# Nanobody substitutions against a Stenotrophomonas fimbrial-type adhesion domain

The target is a fimbrial-type adhesion domain-containing protein from Stenotrophomonas: MTVTCLVPVRFAFMGIDNTGDSASVATRYGLGLSPDAEKIGGAVISFKDPSSDGSPVHYTRSEDGGQQWEPSGNEGSTWLGKVSINGFSTAPGVVTGPDPIASLQVDLEVRTYVQPTNALTIDDNVPIHGSATVDLIYL

The starting nanobody binder, numbered sequentially along its chain, is: DVQLQASGGGSVQAGGSLRLSCVASQNVSIFSMLGWYRQVPGSQRERVALILGDRILYAGSVEGRFTISRDNAKNSIYLQMNNLKPEDSAVYYCRAARKYDYWGQGTQVTVSS

Predicted structure:
């Protein structure tokens, strides 16, 4: 995933789960419902290896709409939150929020967690349908 | 658990106005995110208007025409939609979020030319 701006700007990302309330774990992204309206599972979307113009950048997160910020992530990865916003800083450990940057390169990893078959009423194949939006927010 | 009830949708001619309401089962002042999204069948939900902390964000296609507001005494958020266009036709969903993400059931807006 790549972001390119004409000038350095502060921005953050927020996830939107387009499947409604289908996630089996409330903080994950839904995979849809079975024909019997059972939650199939959930997905975790994570950022990996973020850089700006070839230089590593670091994660920062706000859980209160951008009023307070904390460093986030472990070993170069953090989750894309549905109820938090995730930005980037040029130094680690920043509590003042995202720094202005003109470019971002970052990988997205999706891990899917499907409920075991004995937790579902399955007579036939059950399709897995996830849909999420990565929403870019200028700060 | 939080429940959101959306209302105020309907059919209107282009250039008309509608006001959407969303009533929460809890005090709306506790949420860090309060907003309106819209969706056409087969498409993703589009952010229309969002109160995000101390910021208000609008989609570029609605800026200057739509206004989001809240009334903490009535546990409600509103979307005033002016100068409506056929492309504004969608199901409109209200959202409230803090630790968890809560959505209303949606209200249909149909704008005819």
């Amino acid at each position: 995933m790549t972001v390119t701006c004409l000038v350095p700007v502060r921005f953050a990302f927020m996830g939107i789960d387009n499947t409604g309330d289908s996630a089996s774990v409330a903080t994950r992204y839904g995979l849809g419902l079975s024909p019997d309206a059972e939650k199939i599972g959930g997905a975790v979307i994570s950022f990996k290896d973020p850089s700006s113009d070839g230089s590593p950048v670091h994660y920062t997160r706000s859980e209160d709409g951008g009023q307070q910020w904390e460093p986030s992530g472990n070993e170069g990865s953090t989750w894309l939150g549905k109820v938090s916003i995730n930005g980037f800083s040029t130094a680690p450990g920043v509590v003042t929020g995202p720094d202005p940057i003109a470019s971002l390169q970052v990988d997205l990893e999706v891990r899917t967690y499907v409920q075991p078959t004995n937790a579902l009423t399955i007579d036939d194949n059950v399709p897995i349908h996830g849909s999420a939006t990565v929403d870019l927010i200028y700060l | 658990d939080v429940q959101l009830q959306a209302s105020g949708g309907g059919s209107v001619q282009a250039g008309g106005s509608l006001r959407l309401s969303c009533v929460a089962s809890q005090n709306v002042s506790i949420f860090s995110m309060l907003g309106w999204y819209r969706q056409v069948p087969g498409s993703q939900r589009e952010r229309v208007a969002l109160i995000l902390g101390d910021r208000i964000l609008y989609a570029g296609s609605v800026e200057g025409r739509f206004t989001i507001s809240r009334d903490n005494a009535k546990n409600s958020i509103y979307l005033q939609m002016n100068n409506l266009k056929p492309e504004d036709s969608a199901v409109y969903y209200c959202r409230a979020a803090r630790k968890y993400d809560y959505w209303g059931q949606g209200t249909q807006v149909t704008v005819s030319s």

All structures and all changes in binding described here are computed predictions, with no measurement to confirm them.

1. What does L52F+G53A+A97K do to the starting binder? Predicted affinity is much lower, and the mutant is dropped. Originally, Leu52 in CDR2 rests against the target's Gly65 and Ile137, neighbouring Gly53 has little contact, and Ala97 in CDR3 meets the target's Val83. All three replacements are larger and may crowd the interface, but no reliable pose emerges to show this.

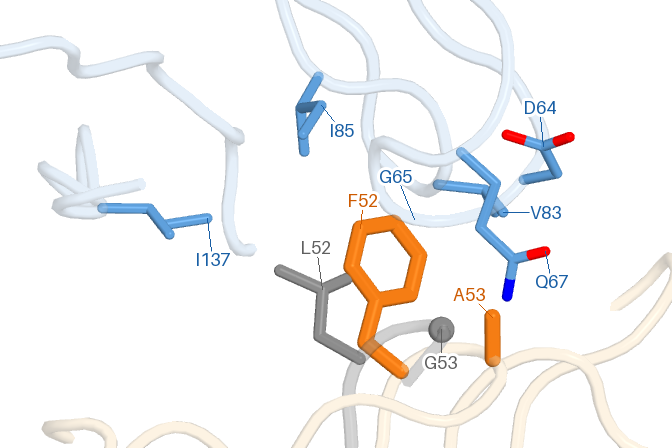
L52F and G53A near target Asp64, Gly65, Gln67 and Ile137, with old side chains in gray, new ones in orange and target residues in blue. Throughout, dashed lines are the polar contacts of just the one model drawn; the description keeps to bonds found in a majority of the models.

2. How does L50Y+L52P+Y100N fare? It is predicted to be very harmful, with no dependable placement on the target. The substitutions replace CDR2's Leu50, which grazes target Met14, and two packing residues: Leu52, and CDR3's Tyr100 on target Ala26. Proline might also distort CDR2, though the effects cannot be separated.

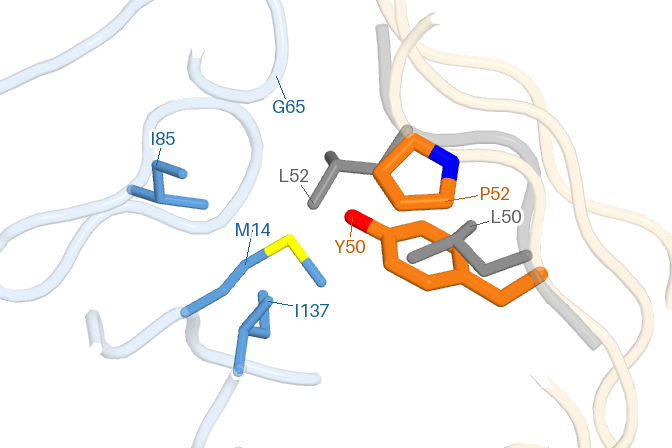
L52P and L50Y near target Met14, Gly65, Ile85 and Ile137.

3. What about L50F alone? Predicted affinity is lower, so Leu50 stays. The phenylalanine ring packs against target Met14, which leucine only brushes. Aromatic rings usually suit methionine, and the contacts do not explain the loss.

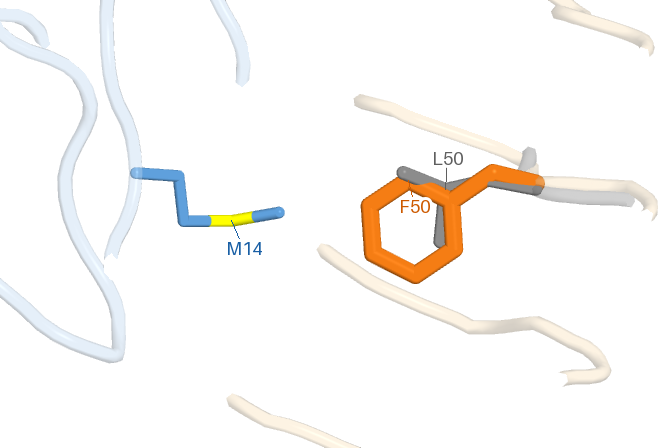
L50F beside target Met14.

4. Does M33I+D54G+L57N make a difference? The set is predicted to be harmless but no improvement, and is not kept. In CDR1, Met33 reaches the target's Met14, Val83 and Ser84, whereas the shorter isoleucine retains only Val83. In CDR2, Gly54 gives up a faint touch on target Gln67, and Asn57 gains a hydrogen bond to the backbone of target Tyr138. Gains and losses may cancel.

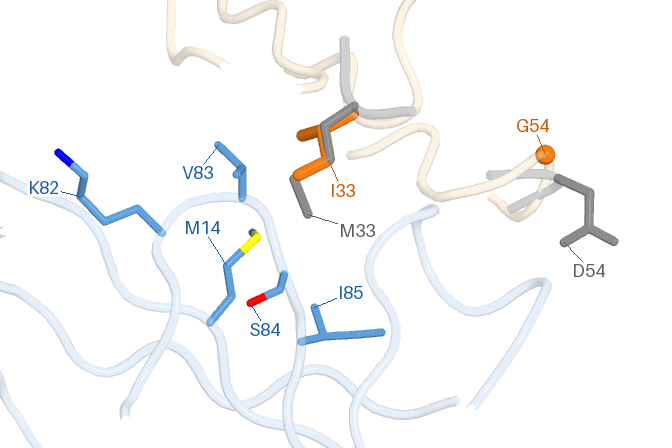
M33I and D54G, with target Met14, Val83 and Ser84.

5. What happens with D101I in CDR3? Predicted affinity is far lower, and the starting binder remains the best design so far. Isoleucine packs on the target's Lys82 and Val83, which aspartate hardly reaches. Elsewhere, binder Arg55 gains a hydrogen bond to the backbone of target Leu139, while framework Trp103 leaves target Ile16. The extra packing probably cannot replace a negative charge near the lysine.

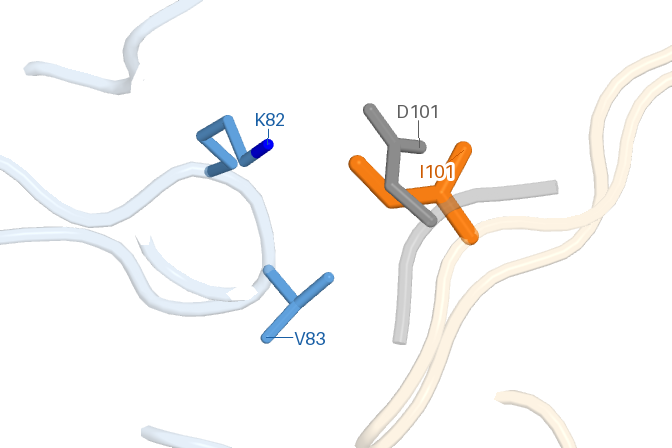
D101I beside target Lys82 and Val83.

6. And L52Q+G53K+R98D? These substitutions are predicted to be harmful and are discarded. Gln52 hydrogen-bonds to the target backbone at Glu63, Gly65 and Val83 but lacks leucine's packing on Ile137. Lys53 lies against target Asp64, and CDR3 position 98 stays peripheral. Despite some gains elsewhere, binder Ser32 and Met33 lose packing, and framework Arg47 loses its bond to the backbone of target Leu136. The new bonds may come at the expense of the surrounding fit.

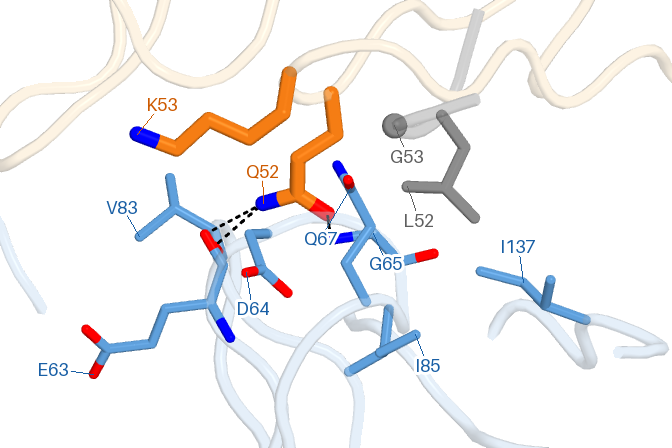
L52Q and G53K among target Glu63, Asp64, Gly65, Val83 and Ile137.

7. What does D101E do? Predicted affinity is higher, and this mutant becomes the best design so far. Glutamate carries the same charge one carbon farther out, packing on target Lys82 and forming a salt bridge with it. That pairing probably outweighs the contact lost between binder Trp103 and target Ile16.

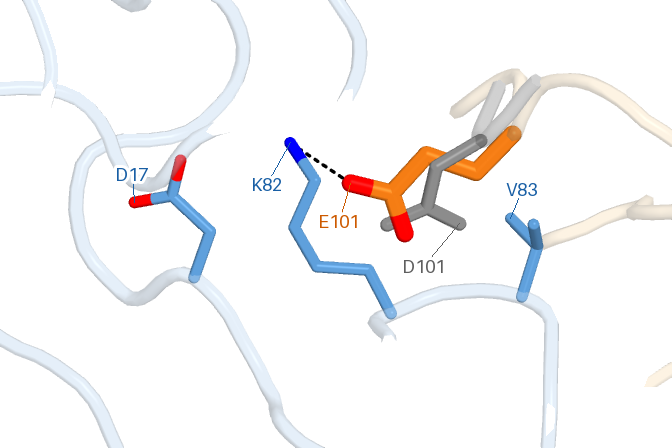
D101E with target Asp17, Lys82 and Val83.

8. Does R98S matter on this new background? Predicted affinity is essentially unchanged, and Arg98 is retained. Arginine only skims the target's Glu63 and Val83, and serine skims Val83, so there appears to be little to lose.

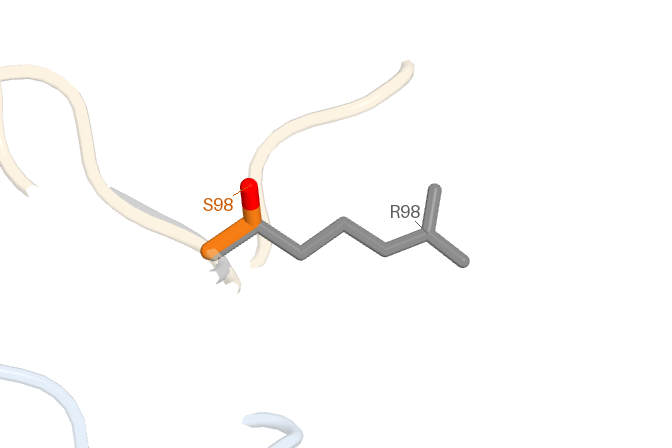
R98S, with no target residue near enough to draw.

9. How does the binder respond to S32R+L52E+L57A? The combination is predicted to be strongly harmful and is set aside. Beforehand, CDR1's Ser32 sits against target Asp64, Leu52 contacts the target's Gly65, Ile85 and Ile137, and Leu57 is marginal. A bulky arginine or a charge among the isoleucines could be responsible, but the mutant yields no trustworthy pose to examine.

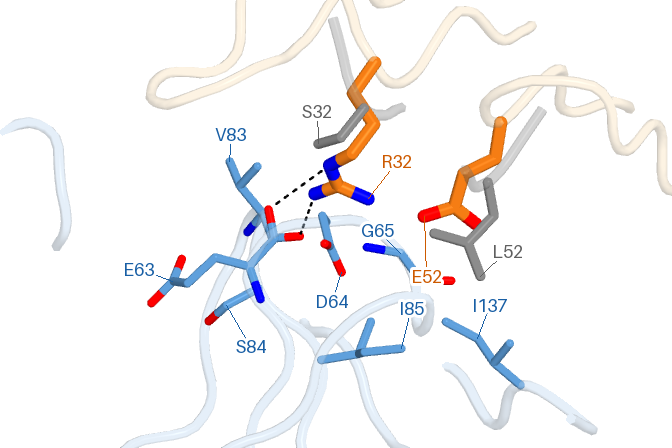
S32R and L52E near target Asp64, Gly65, Ile85 and Ile137.

10. What comes of G53D+R98K+Y100F? Predicted affinity is lower, leaving the D101E design in place. Asp53 packs on target Gln67, Lys98 remains at the edge, and Phe100 preserves tyrosine's contact with target Ala26. One possible cost is placing an acid near the target's acidic Glu63 and Asp64, although the contacts show no clear cause.

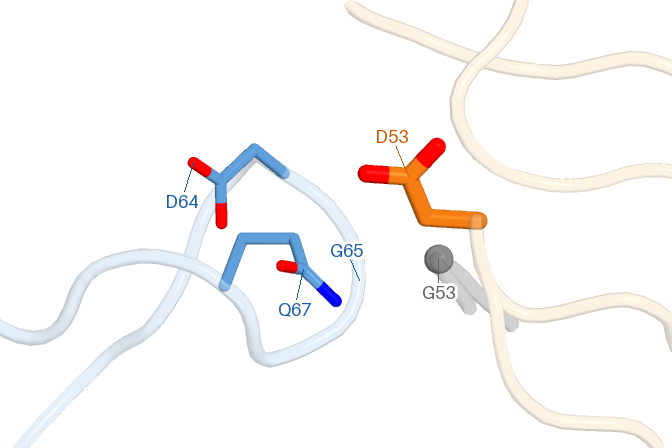
G53D beside target Asp64, Gly65 and Gln67.

11. What about G53S+A97P+E101D? Together they are predicted to be helpful, and all three are carried forward. Ser53 packs on target Gln67, and Pro97 adds target Met14 to alanine's contact with Val83. Asp101 touches target Lys82 without the salt bridge. Binder Ser32 gains a hydrogen bond to the backbone of target Asp64, while binder Met33 trades Val83 and Ser84 for Gly65, and binder Leu52 leaves Ile137. Proline may stiffen CDR3 while covering nonpolar surface, but the credit belongs to the set.

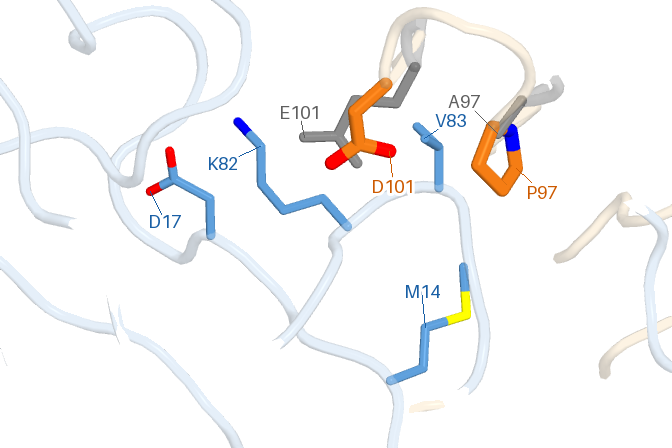
E101D and A97P with target Met14, Asp17, Lys82 and Val83.

12. What is the effect of D101G? Predicted affinity is much lower, no convincing pose is found, and Asp101 stays. Glycine removes the side chain that lies against target Lys82 and may loosen the loop. As with isoleucine, the missing negative charge is a plausible cause.

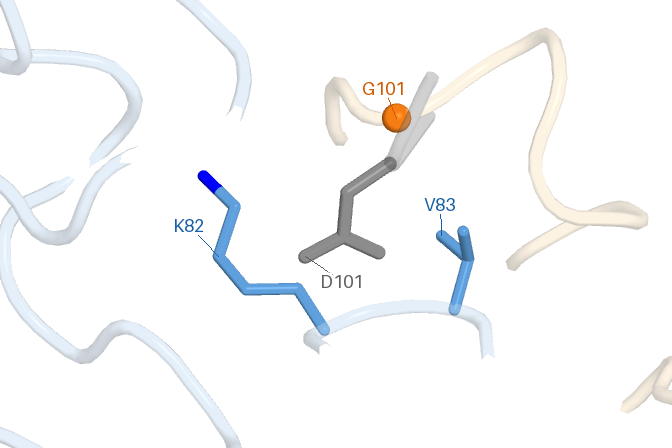
D101G near target Lys82 and Val83.

13. How does D101E fare alongside Ser53 and Pro97? This time it is predicted to be harmful, and it is not adopted. Glutamate restores the salt bridge to target Lys82 and hydrogen-bonds to the backbone of target Asp17, but also comes close to that residue's negative charge. Binder Pro97 loses its contact with target Met14, which binder Arg95 picks up. Repulsion and altered packing may explain why a substitution favoured in mutant 7 is disfavoured here.

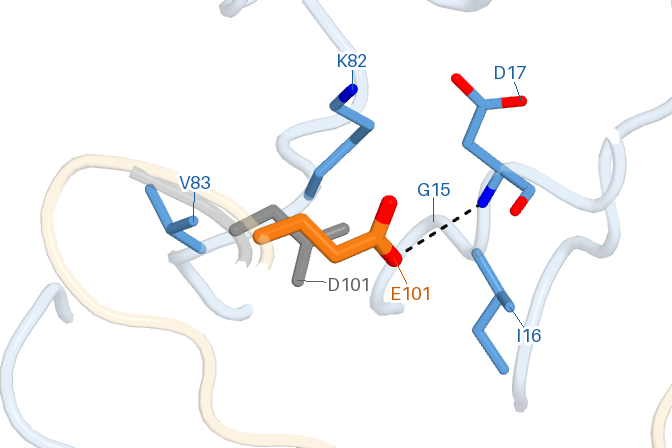
D101E with target Gly15, Ile16, Asp17 and Lys82.

14. What follows from L52H+P97V+D101W? Predicted affinity is far lower, so mutant 11 remains the best design so far. The substitutions replace leucine on target Gly65, proline on target Met14 and Val83, and the acid beside target Lys82. Losing that acid fits the earlier pattern, but the pose is too uncertain to assign blame.

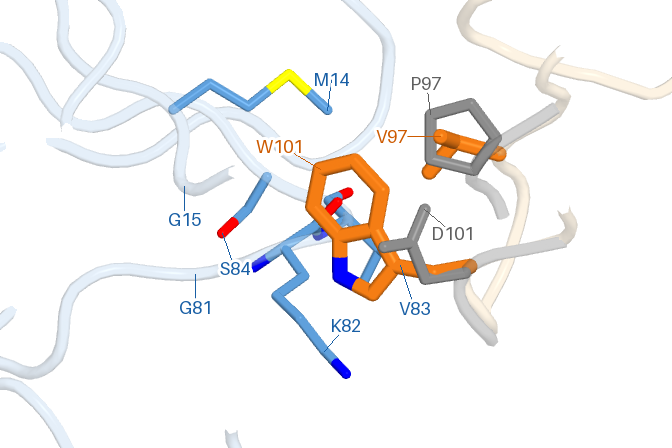
D101W and P97V laid onto the earlier design's pose, near target Met14, Lys82 and Val83.

15. What does L50F+S53N+R98Y bring? Predicted affinity is higher, making this the best design so far. Serine at 53 only packs on target Gln67, whereas asparagine's amide also hydrogen-bonds to it and to the target backbone at Asp64 and Gly65. Phe50 packs on target Met14, and Tyr98 stays peripheral. Asn53 is the likeliest contributor, since L50F alone lowered predicted affinity in the starting binder, but it is not tested separately.

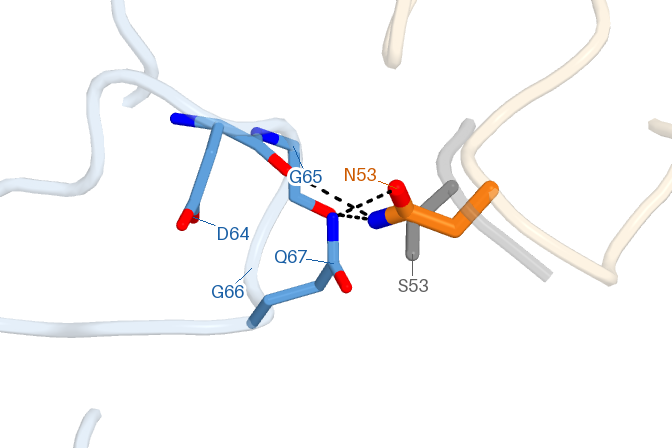
S53N beside target Asp64, Gly65, Gly66 and Gln67.

16. Does L57I change anything? It is predicted to be harmless, with no gain, and Leu57 stays. Leucine grazes target Ile137, and isoleucine grazes both Ile137 and Tyr138. Such light contact probably makes the branching unimportant.

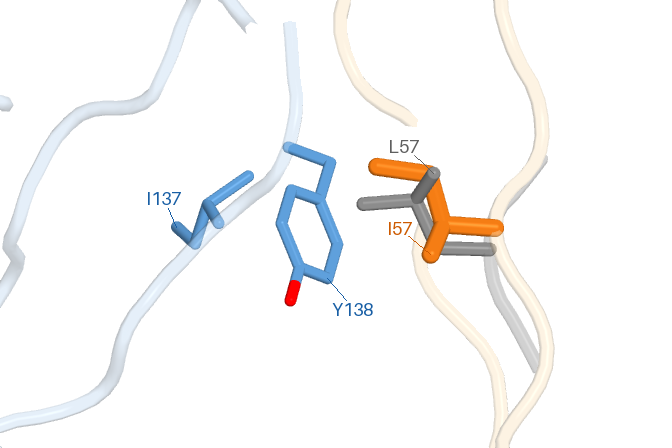
L57I near target Ile137 and Tyr138.

17. How about N53V+Y100N+D101T? The mutant is predicted to be very harmful and is rejected. Val53 packs on the target's Gly65 and Gln67 but cannot make asparagine's side-chain hydrogen bonds. Asn100 scarcely reaches target Ala26, and Thr101 bonds to the backbone of target Lys82 but has no charge. Binder Met33 also loses target Met14. Any of these losses could contribute.

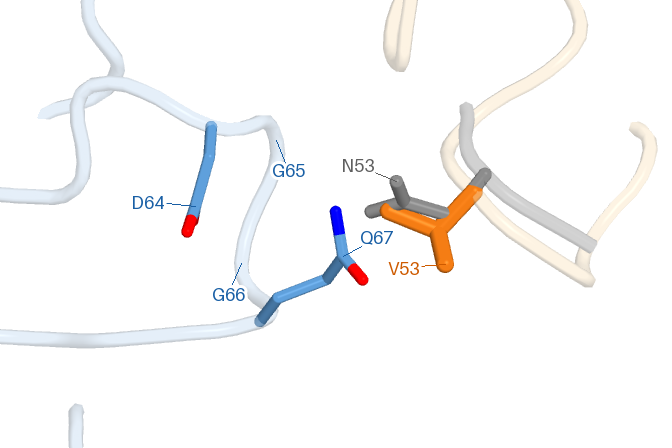
N53V beside target Asp64, Gly65, Gly66 and Gln67.

18. What does Y98W do? Predicted affinity is about the same, and Tyr98 is kept. Either ring only brushes target Val83, consistent with a position that contributes little.

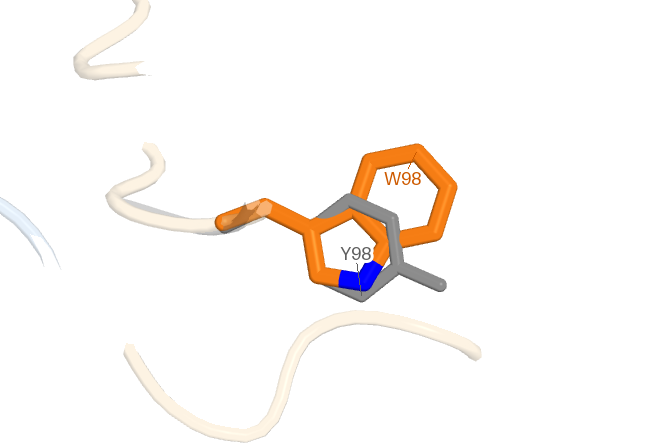
Y98W, with no target residue within drawing range.

The best design overall is mutant 15, which differs from the start by L50F+G53N+A97P+R98Y. Its predicted affinity is much higher than the starting binder's, and its interface is modelled with confidence.

Its sequence is: DVQLQASGGGSVQAGGSLRLSCVASQNVSIFSMLGWYRQVPGSQRERVAFILNDRILYAGSVEGRFTISRDNAKNSIYLQMNNLKPEDSAVYYCRAPYKYDYWGQGTQVTVSS

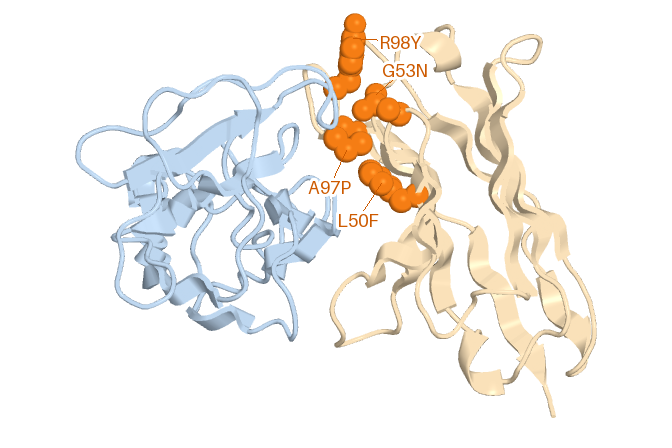
The whole final complex, with the target in pale blue, the binder in pale orange and side chains that differ from the start as orange spheres.

What does this target want from a binder? The predictions favor neutral polar side chains against its loop from Asp64 to Gln67, supplied by binder Ser32 and Asn53. They favor nonpolar cover for target Met14 and Val83, supplied by Pro97 with Met33 and Phe50 on Met14, although Phe50 is favored only in combination. Binder position 101 prefers an acid beside target Lys82. With Pro97 present that acid is aspartate, perhaps because glutamate strays toward target Asp17.

Several unvaried binder residues complete the modelled interface. Tyr37 and Trp103 pack on target Ile16, Arg47 pairs with target Asp135, and Gln44 bonds to target Thr133. Arg45 bonds through its backbone to target Asn18, while Arg55 and Arg95 bond to the target's backbone.

The predictions argue against an uncharged residue at binder position 101. They also favor keeping Leu52 and Tyr100, though these were replaced only alongside other substitutions. Positions 57 and 98 appear tolerant but offer little gain. Extra contacts alone do not ensure higher predicted affinity, and a substitution is worth reassessing whenever its neighbours change.